Side-chain swaps in a nanobody against an archaeal DUF465 domain-containing protein

The site on this DUF465 domain-containing protein from a Candidatus Bathyarchaeota archaeon posed a problem of mixed chemistry. Its helices set small hydrophobic side chains among acidic and basic ones, so a binder had to cover nonpolar surface while accommodating charges of both signs. All structures and binding outcomes here were computed, and none was measured experimentally.

Target sequence: MSALMAGDKRVEREYRRLLKERDRLVDELRDLKKRYEKGEMDEETYQRNRYDLERRIVEVMDRITQLKFLLGAG

Starting nanobody: QVQLQESGGGLVQAGGSLRLSCAASGRTSIINAMGWFRQAPGKEREFVTAIDLDDGSTNYADSVKGRFTISRDNAKNTAYLQMNSLKPEDTAVYYCAGRIVRSSGSEDEYDYWGQGTQVTVSS

Here is the predicted structure of the unmutated complex.
């Protein structure tokens, strides 16, 4: 029982860390869009950077989902 | 990428009903809200309604409360807009929109947009 509770706390800390990382990446993506709309980069650079950020966000959200499942015993 | 595809627009008589659909495809797990906006000729695009894809909570513009209902089918990655008691002032292009979640900041910034579907309500 103690080991299971300790494992839950480690998983919960990683879950909260991932939430912060997701939010940081989303802010970067929205900033990238605003810079592109202001004409501060060409389309090719925008699409490349957008694709990379979206890929990283999906990876973090997939991990968040896995940890949420473990925490909910679901 | 996320793609949003609207369907169900058309011409309808005042007092009538219409149902719009928005199917999301691609990396849909990145969005946690779907909504509808509309733009009438010569006017700015305005918010109509949105649904949170995690908890199902909804929000409606005052002009459509009681007449419009948003719903979702998560298995199909699809949001629906049921429009009842339609009025000529509801005439607009209706856009589906998707939002990436954020824990802070504005809730009114949408990240993905469909091409729009025309709704015309005749007198």
């Amino acid at each position: 029982m103690s080991a299971l509770m300790a494992g839950d706390k480690r998983v919960e800390r990683e879950y909260r860390r991932l939430l912060k990382e997701r939010d940081r990446l989303v802010d970067e993506l929205r900033d990238l869009k605003k810079r592109y709309e202001k004409g501060e980069m060409d389309e090719e650079t925008y699409q490349r950077n957008r694709y990379d950020l979206e890929r990283r966000i999906v990876e973090v959200m997939d991990r968040i989902t896995q940890l949420k499942f473990l925490l909910g015993a679901g | 990428q996320v793609q949003l595809q609207e369907s169900g627009g058309g011409l309808v008589q005042a007092g009538g009903s219409l149902r719009l659909s928005c199917a999301a495809s691609g990396r849909t797990s990145i969005i946690n809200a779907m909504g509808w906006f509309r733009q009438a000729p010569g006017k700015e695009r305005e918010f109509v309604t949105a649904i949170d894809l995690d908890d199902g909570s909804t929000n409606y513009a005052d002009s459509v409360k009681g007449r419009f209902t948003i719903s979702r089918d998560n298995a199909k990655n699809t949001a629906y807009l049921q429009m009842n008691s339609l009025k000529p002032e509801d005439t607009a292009v209706y856009y589906c929109a998707g939002r990436i979640v954020r824990s802070s900041g504005s809730e009114d910034e949408y990240d993905y947009w469909g091409q729009g579907t025309q709704v015309t309500v005749s007198s």

Residues were numbered sequentially along each chain, without an antibody numbering scheme. Initially, the binder's CDR1 lay against target E54, I57 and V58, while CDR3 reached D23, V26, R30 and E54. Every swap was in the binder and was made on the best design so far.

Trial 1. S103M left predicted binding about unchanged. The CDR3 serine had hydrogen-bonded to target D23. Methionine bonded to D23 through the backbone and lay against it and L19, while binder Q1 and R27 gained contact with target Y51. The hydroxyl appeared dispensable, but the swap was not kept.

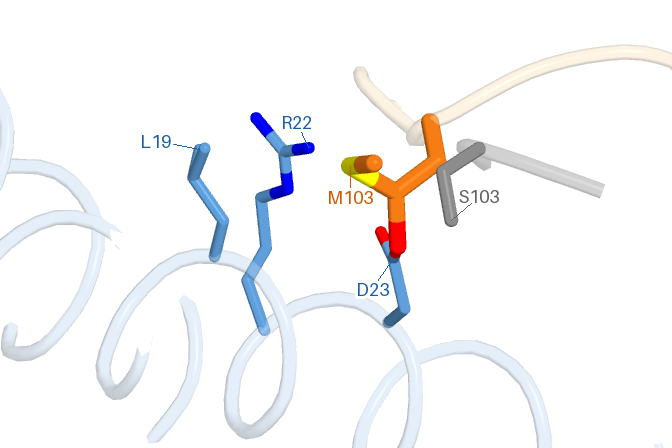
S103M near target L19, R22 and D23, with the old side chain gray, the new one orange and target residues blue. Only one of the repeated predictions is pictured each time, with dashes for its possible hydrogen bonds; the discussion ignores those that don't recur across predictions.

Trial 2. R27K+S103N made little difference to predicted binding. In CDR1, arginine had rested on target V58, whereas lysine only grazed Y51, E54 and R55. N103 traded the D23 hydrogen bond for contact with target L19. The starting design remained the best so far.

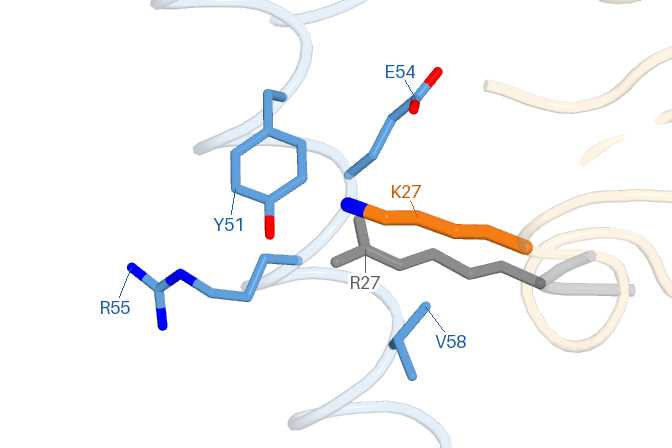
R27K near target Y51, E54, R55 and V58.

Trial 3. I30D reduced predicted binding. This CDR1 isoleucine had nestled against target E54, I57 and V58, and the variant could not be placed reliably. Aspartate probably fared poorly because it removed hydrophobic surface and brought a negative charge close to E54.

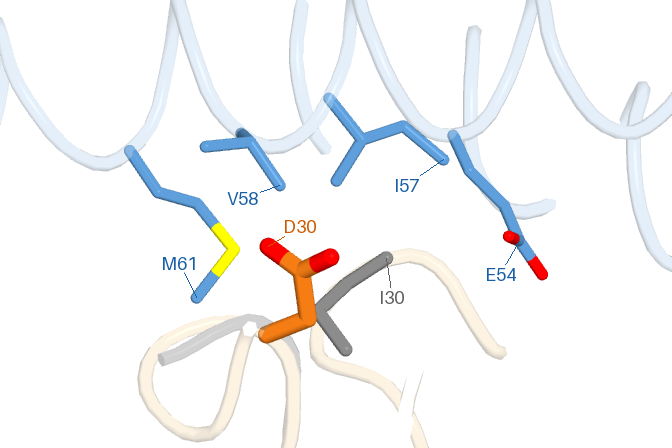
I30D laid onto the earlier design's pose, with target E54, I57, V58 and M61.

Trial 4. I100L+S103A improved predicted binding and was carried forward. In CDR3, isoleucine had touched target V26, while leucine, which branches farther from the backbone, also reached L29. A103 held target D23 by a backbone hydrogen bond. Elsewhere, binder Q1 bonded to E54 and binder R27 engaged Y51. Wider hydrophobic contact was a plausible cause, although neither swap was tested alone.

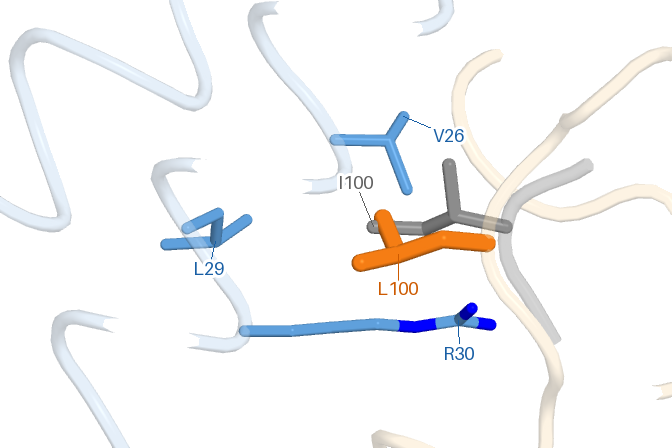
I100L near target V26, L29 and R30.

Trial 5. With I30R+L100F, the modelled interaction became much weaker. No dependable pose remained to replace the contacts of I30 with target E54, I57 and V58, or of L100 with V26 and L29. A long cation or a rigid ring may have fitted badly where a compact aliphatic group had sat, but their effects could not be separated.

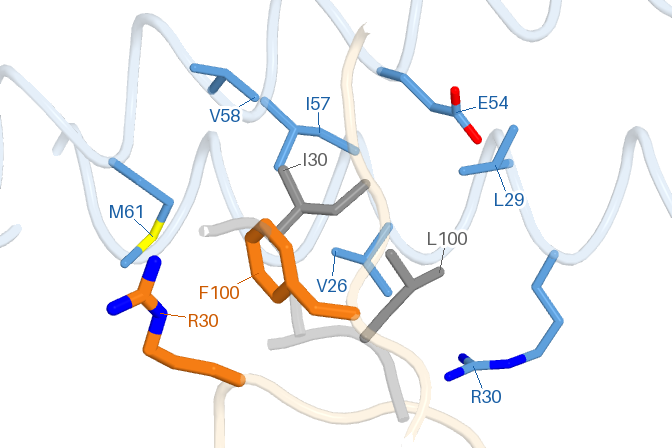
I30R+L100F near target V26, L29, R30, E54, I57, V58 and M61.

Trial 6. E109K+D111F reduced predicted binding. Both CDR3 acids had formed salt bridges with target R30. K109 scarcely reached that arginine, F111 lay against L29 and K33 instead, and binder I30 lost touch with V58. Removing both negative charges while adding a positive one probably made the loop a poorer partner for R30.

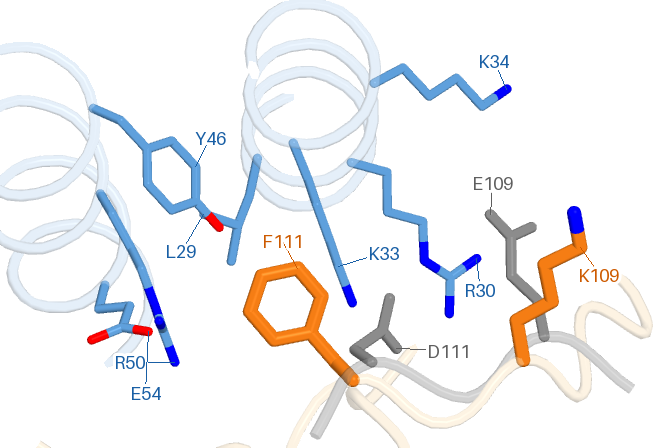
E109K+D111F near target L29, R30, K33, K34, Y46, R50 and E54.

Trial 7. L100K sharply reduced predicted binding. Leucine had covered target V26 and L29, and the lysine variant had no reliable placement. The likely cost was burying a positive charge on a hydrophobic patch, next to the positively charged target R30.

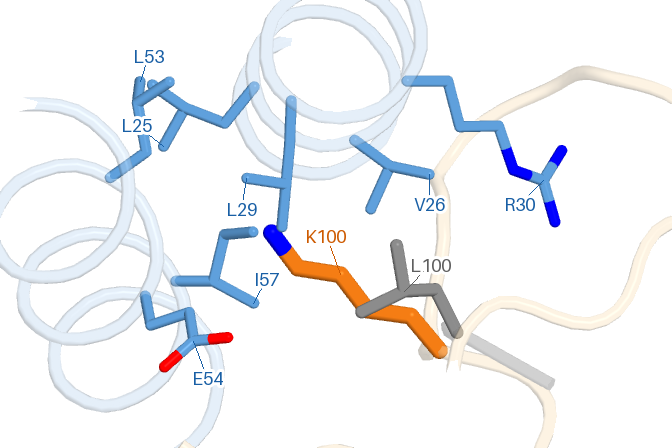
L100K laid onto the earlier design's pose, with target L25, V26, L29, R30, L53, E54 and I57.

Trial 8. R27Y+I30V weakened the modelled interaction. Tyrosine retained arginine's contacts with target Y51, E54, R55 and V58, but lost the salt bridge to E54 and the bond to the Y51 backbone. The shorter V30 still touched E54 and I57 but no longer reached V58. Either swap may have outweighed the new contacts that binder V2 made with R50 and E54.

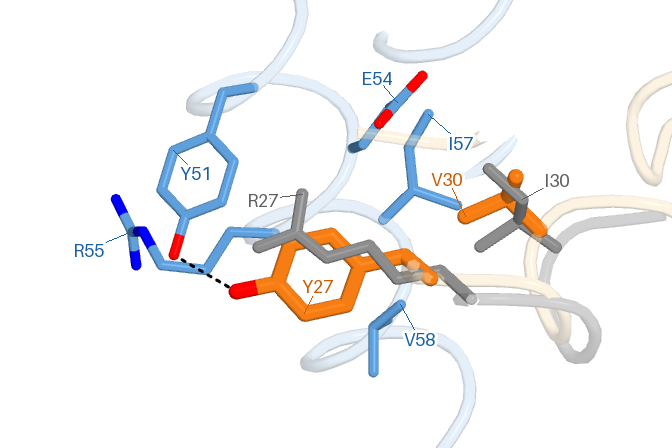
R27Y+I30V near target Y51, E54, R55, I57 and V58.

Trial 9. Predicted binding fell steeply with I30L+D111Q, and no trustworthy pose emerged. Leucine altered the branching of the side chain that had fitted target E54, I57 and V58. Glutamine removed the charge that had paired with target R30. Either shape or charge could have been responsible.

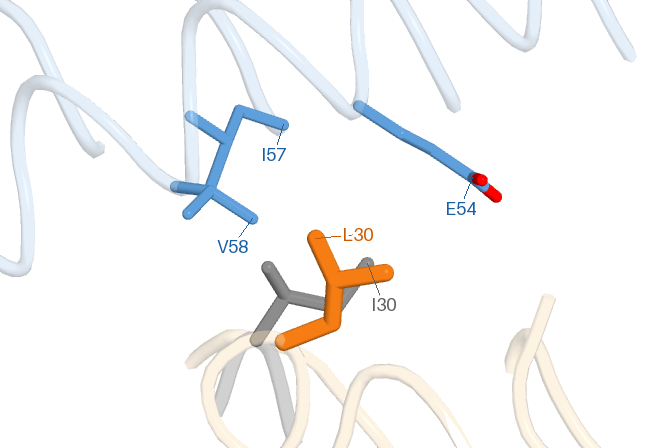
I30L near target E54, I57 and V58.

Trial 10. D111Y+Y112W also made the modelled interaction much weaker, leaving the binder's position uncertain. D111 had paired with target R30, and its CDR3 neighbour Y112 had touched and hydrogen-bonded to E54. The swaps removed the carboxylate and the original hydroxyl while adding bulk, which may have spoiled both polar pairings.

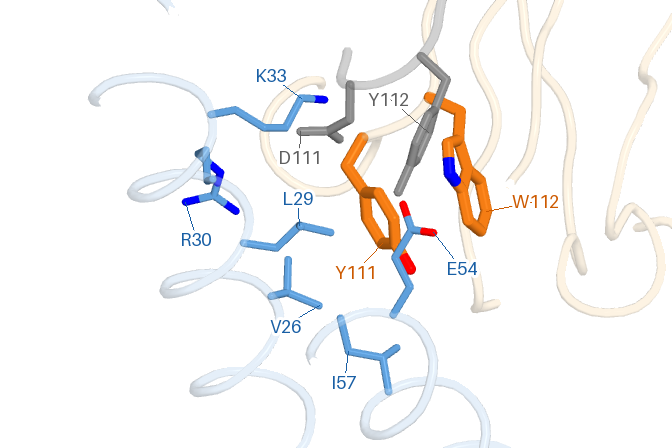
D111Y+Y112W near target V26, L29, R30, K33, E54 and I57.

Trial 11. I30M reduced predicted binding. Methionine kept contact with target E54 and V58 but missed I57. Binder R27 also lost a hydrogen bond to Y51, and D111 and Y112 sat less closely against R30 and E54, respectively. This single swap suggested that position 30 needed isoleucine's branched shape as well as its hydrophobicity.

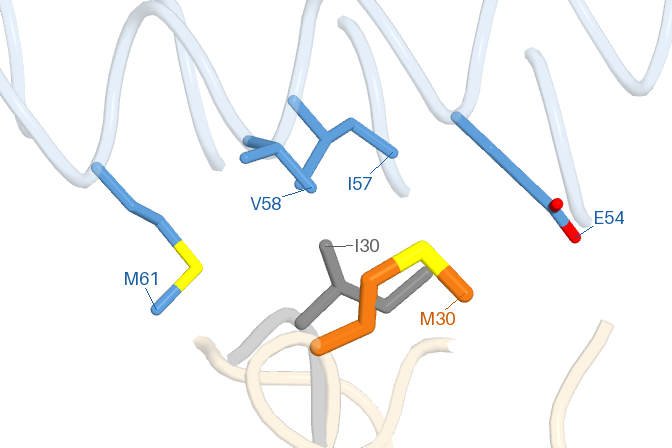
I30M near target E54, I57, V58 and M61.

Trial 12. S29G+L100I greatly reduced predicted binding and gave no reliable pose. S29 in CDR1 had only brushed target V58 and M61, while L100 had covered V26 and L29. Because the starting design had tolerated I100, extra loop flexibility from glycine may have contributed, but this was not tested separately.

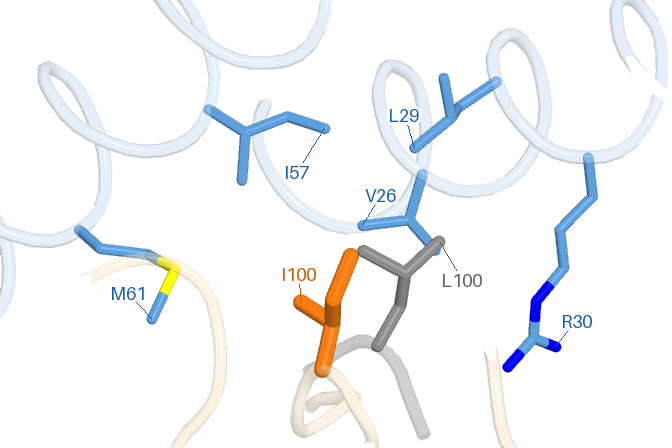
L100I near target V26, L29, R30, I57 and M61.

Trial 13. R27K alone improved predicted binding, giving a new best design so far. Arginine had hydrogen-bonded to target Y51, formed a salt bridge with E54 and touched R55 and V58. Lysine simply rested against E54 and V58, so the contacts did not explain the gain. The same swap had brought no benefit alongside S103N in trial 2, suggesting that its effect depended on the surrounding sequence.

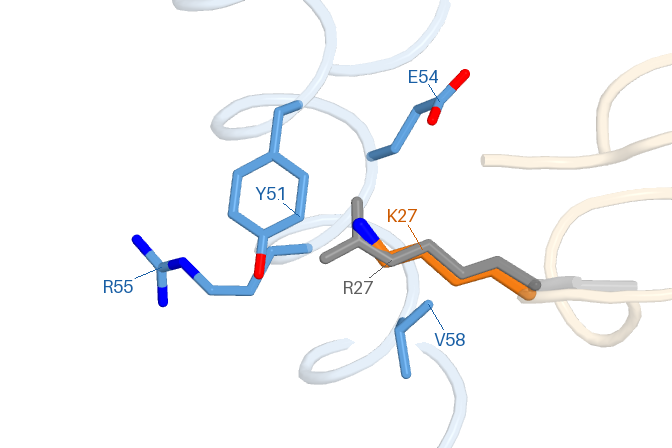
R27K near target Y51, E54, R55 and V58.

Trial 14. A103L+E109Y made the modelled interaction far weaker. L103 preserved the backbone bond to target D23. Y109 still touched R30 but lacked glutamate's salt bridge and backbone hydrogen bond. These losses, or added bulk at either position, might have contributed.

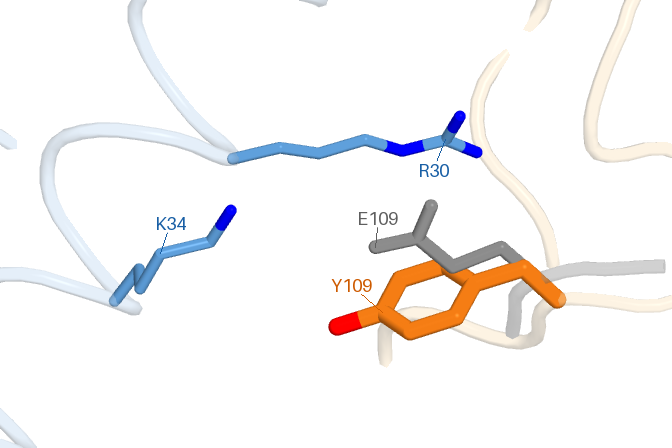
E109Y near target R30 and K34.

Trial 15. E109Q left predicted binding essentially unchanged and was not retained. Glutamine stayed against target R30 while giving up the same bonds that tyrosine had lost. The charge at 109 therefore seemed dispensable, perhaps because binder D111 remained, and its loss alone was unlikely to explain trial 14.

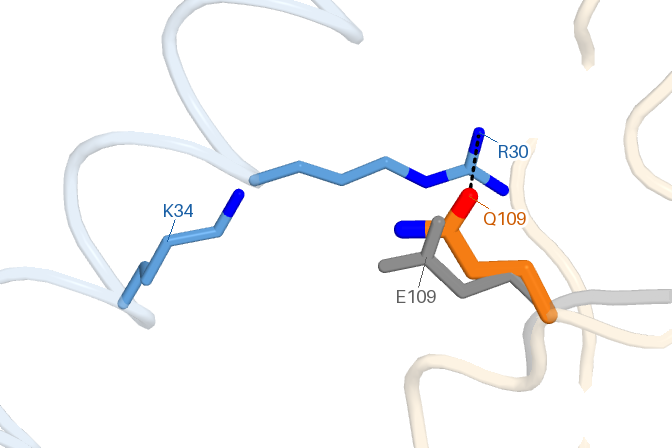
E109Q near target R30 and K34.

Trial 16. Predicted binding was reduced by K27P+A103P. P27 kept contact with target V58 but not E54. P103 touched D23 and V26 but lost the backbone bond to D23, consistent with proline's lack of an amide hydrogen. Binder R102 lost its packing against D23 and V26, and Q1 exchanged its E54 bond for contact with R50. Either proline may have distorted its loop.

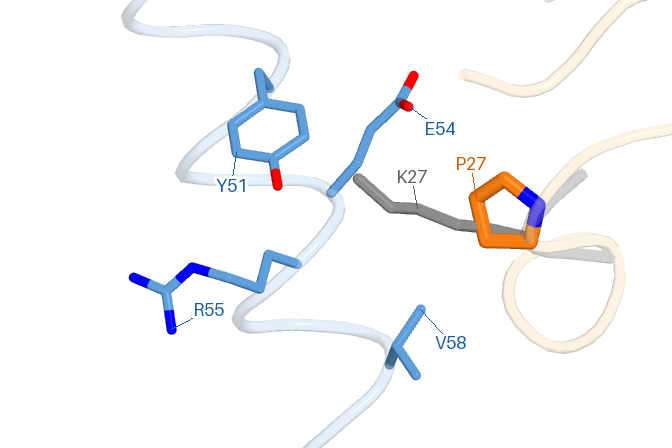
K27P near target Y51, E54, R55 and V58.

Trial 17. G105S+S106P strengthened the modelled interaction and was kept. In CDR3, G105 had made no consistent target contact, whereas S105 hydrogen-bonded to target R30. S106 had only skimmed R30, and P106 made no lasting contact. The new bond, a stiffer loop or both could have accounted for the gain.

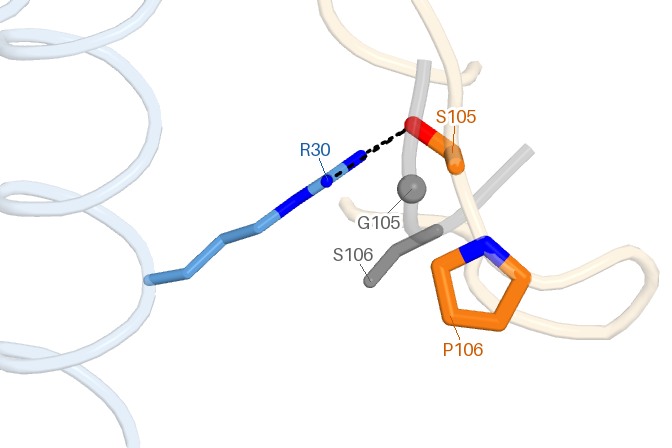
G105S+S106P near target R30.

The best design overall carried R27K+I100L+S103A+G105S+S106P. Its predicted binding was far better than that of the starting design, and its interface was modelled with confidence.

Final nanobody: QVQLQESGGGLVQAGGSLRLSCAASGKTSIINAMGWFRQAPGKEREFVTAIDLDDGSTNYADSVKGRFTISRDNAKNTAYLQMNSLKPEDTAVYYCAGRLVRASSPEDEYDYWGQGTQVTVSS

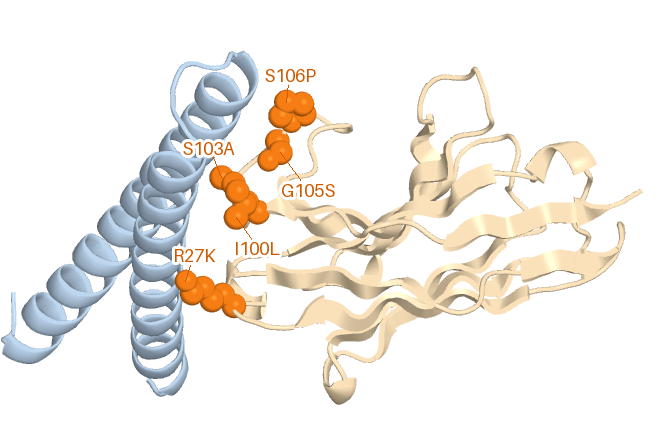
The final complex, with the target pale blue, the binder pale orange and side chains that differ from the start as orange spheres.

The predictions favored branched aliphatic side chains on the target's hydrophobic patches, with binder I30 against I57 and V58, and L100 against V26 and L29. Around target R30 they favored acidic and polar partners, namely D111, S105 and either glutamate or glutamine at 109. Lysine suited position 27 in the later background, and position 103 accepted several side chains, with alanine retained and bonding to D23 through its backbone. Binder Y112 bonded to target E54 but was never varied alone. Binder Q1 (on R50), V101 (on R22 and M61) and R102 (paired with D23 and D27, despite lying near R30) completed the interface and were never swapped.

The predictions disfavored aspartate or methionine at 30 and lysine at 100. Every variant that replaced I30, L100 or D111 had weaker predicted binding, as did those with an aromatic residue at 109, glycine at 29 or prolines at 27 and 103. Most of these carried paired swaps, so they argued against the combinations more firmly than against any single residue.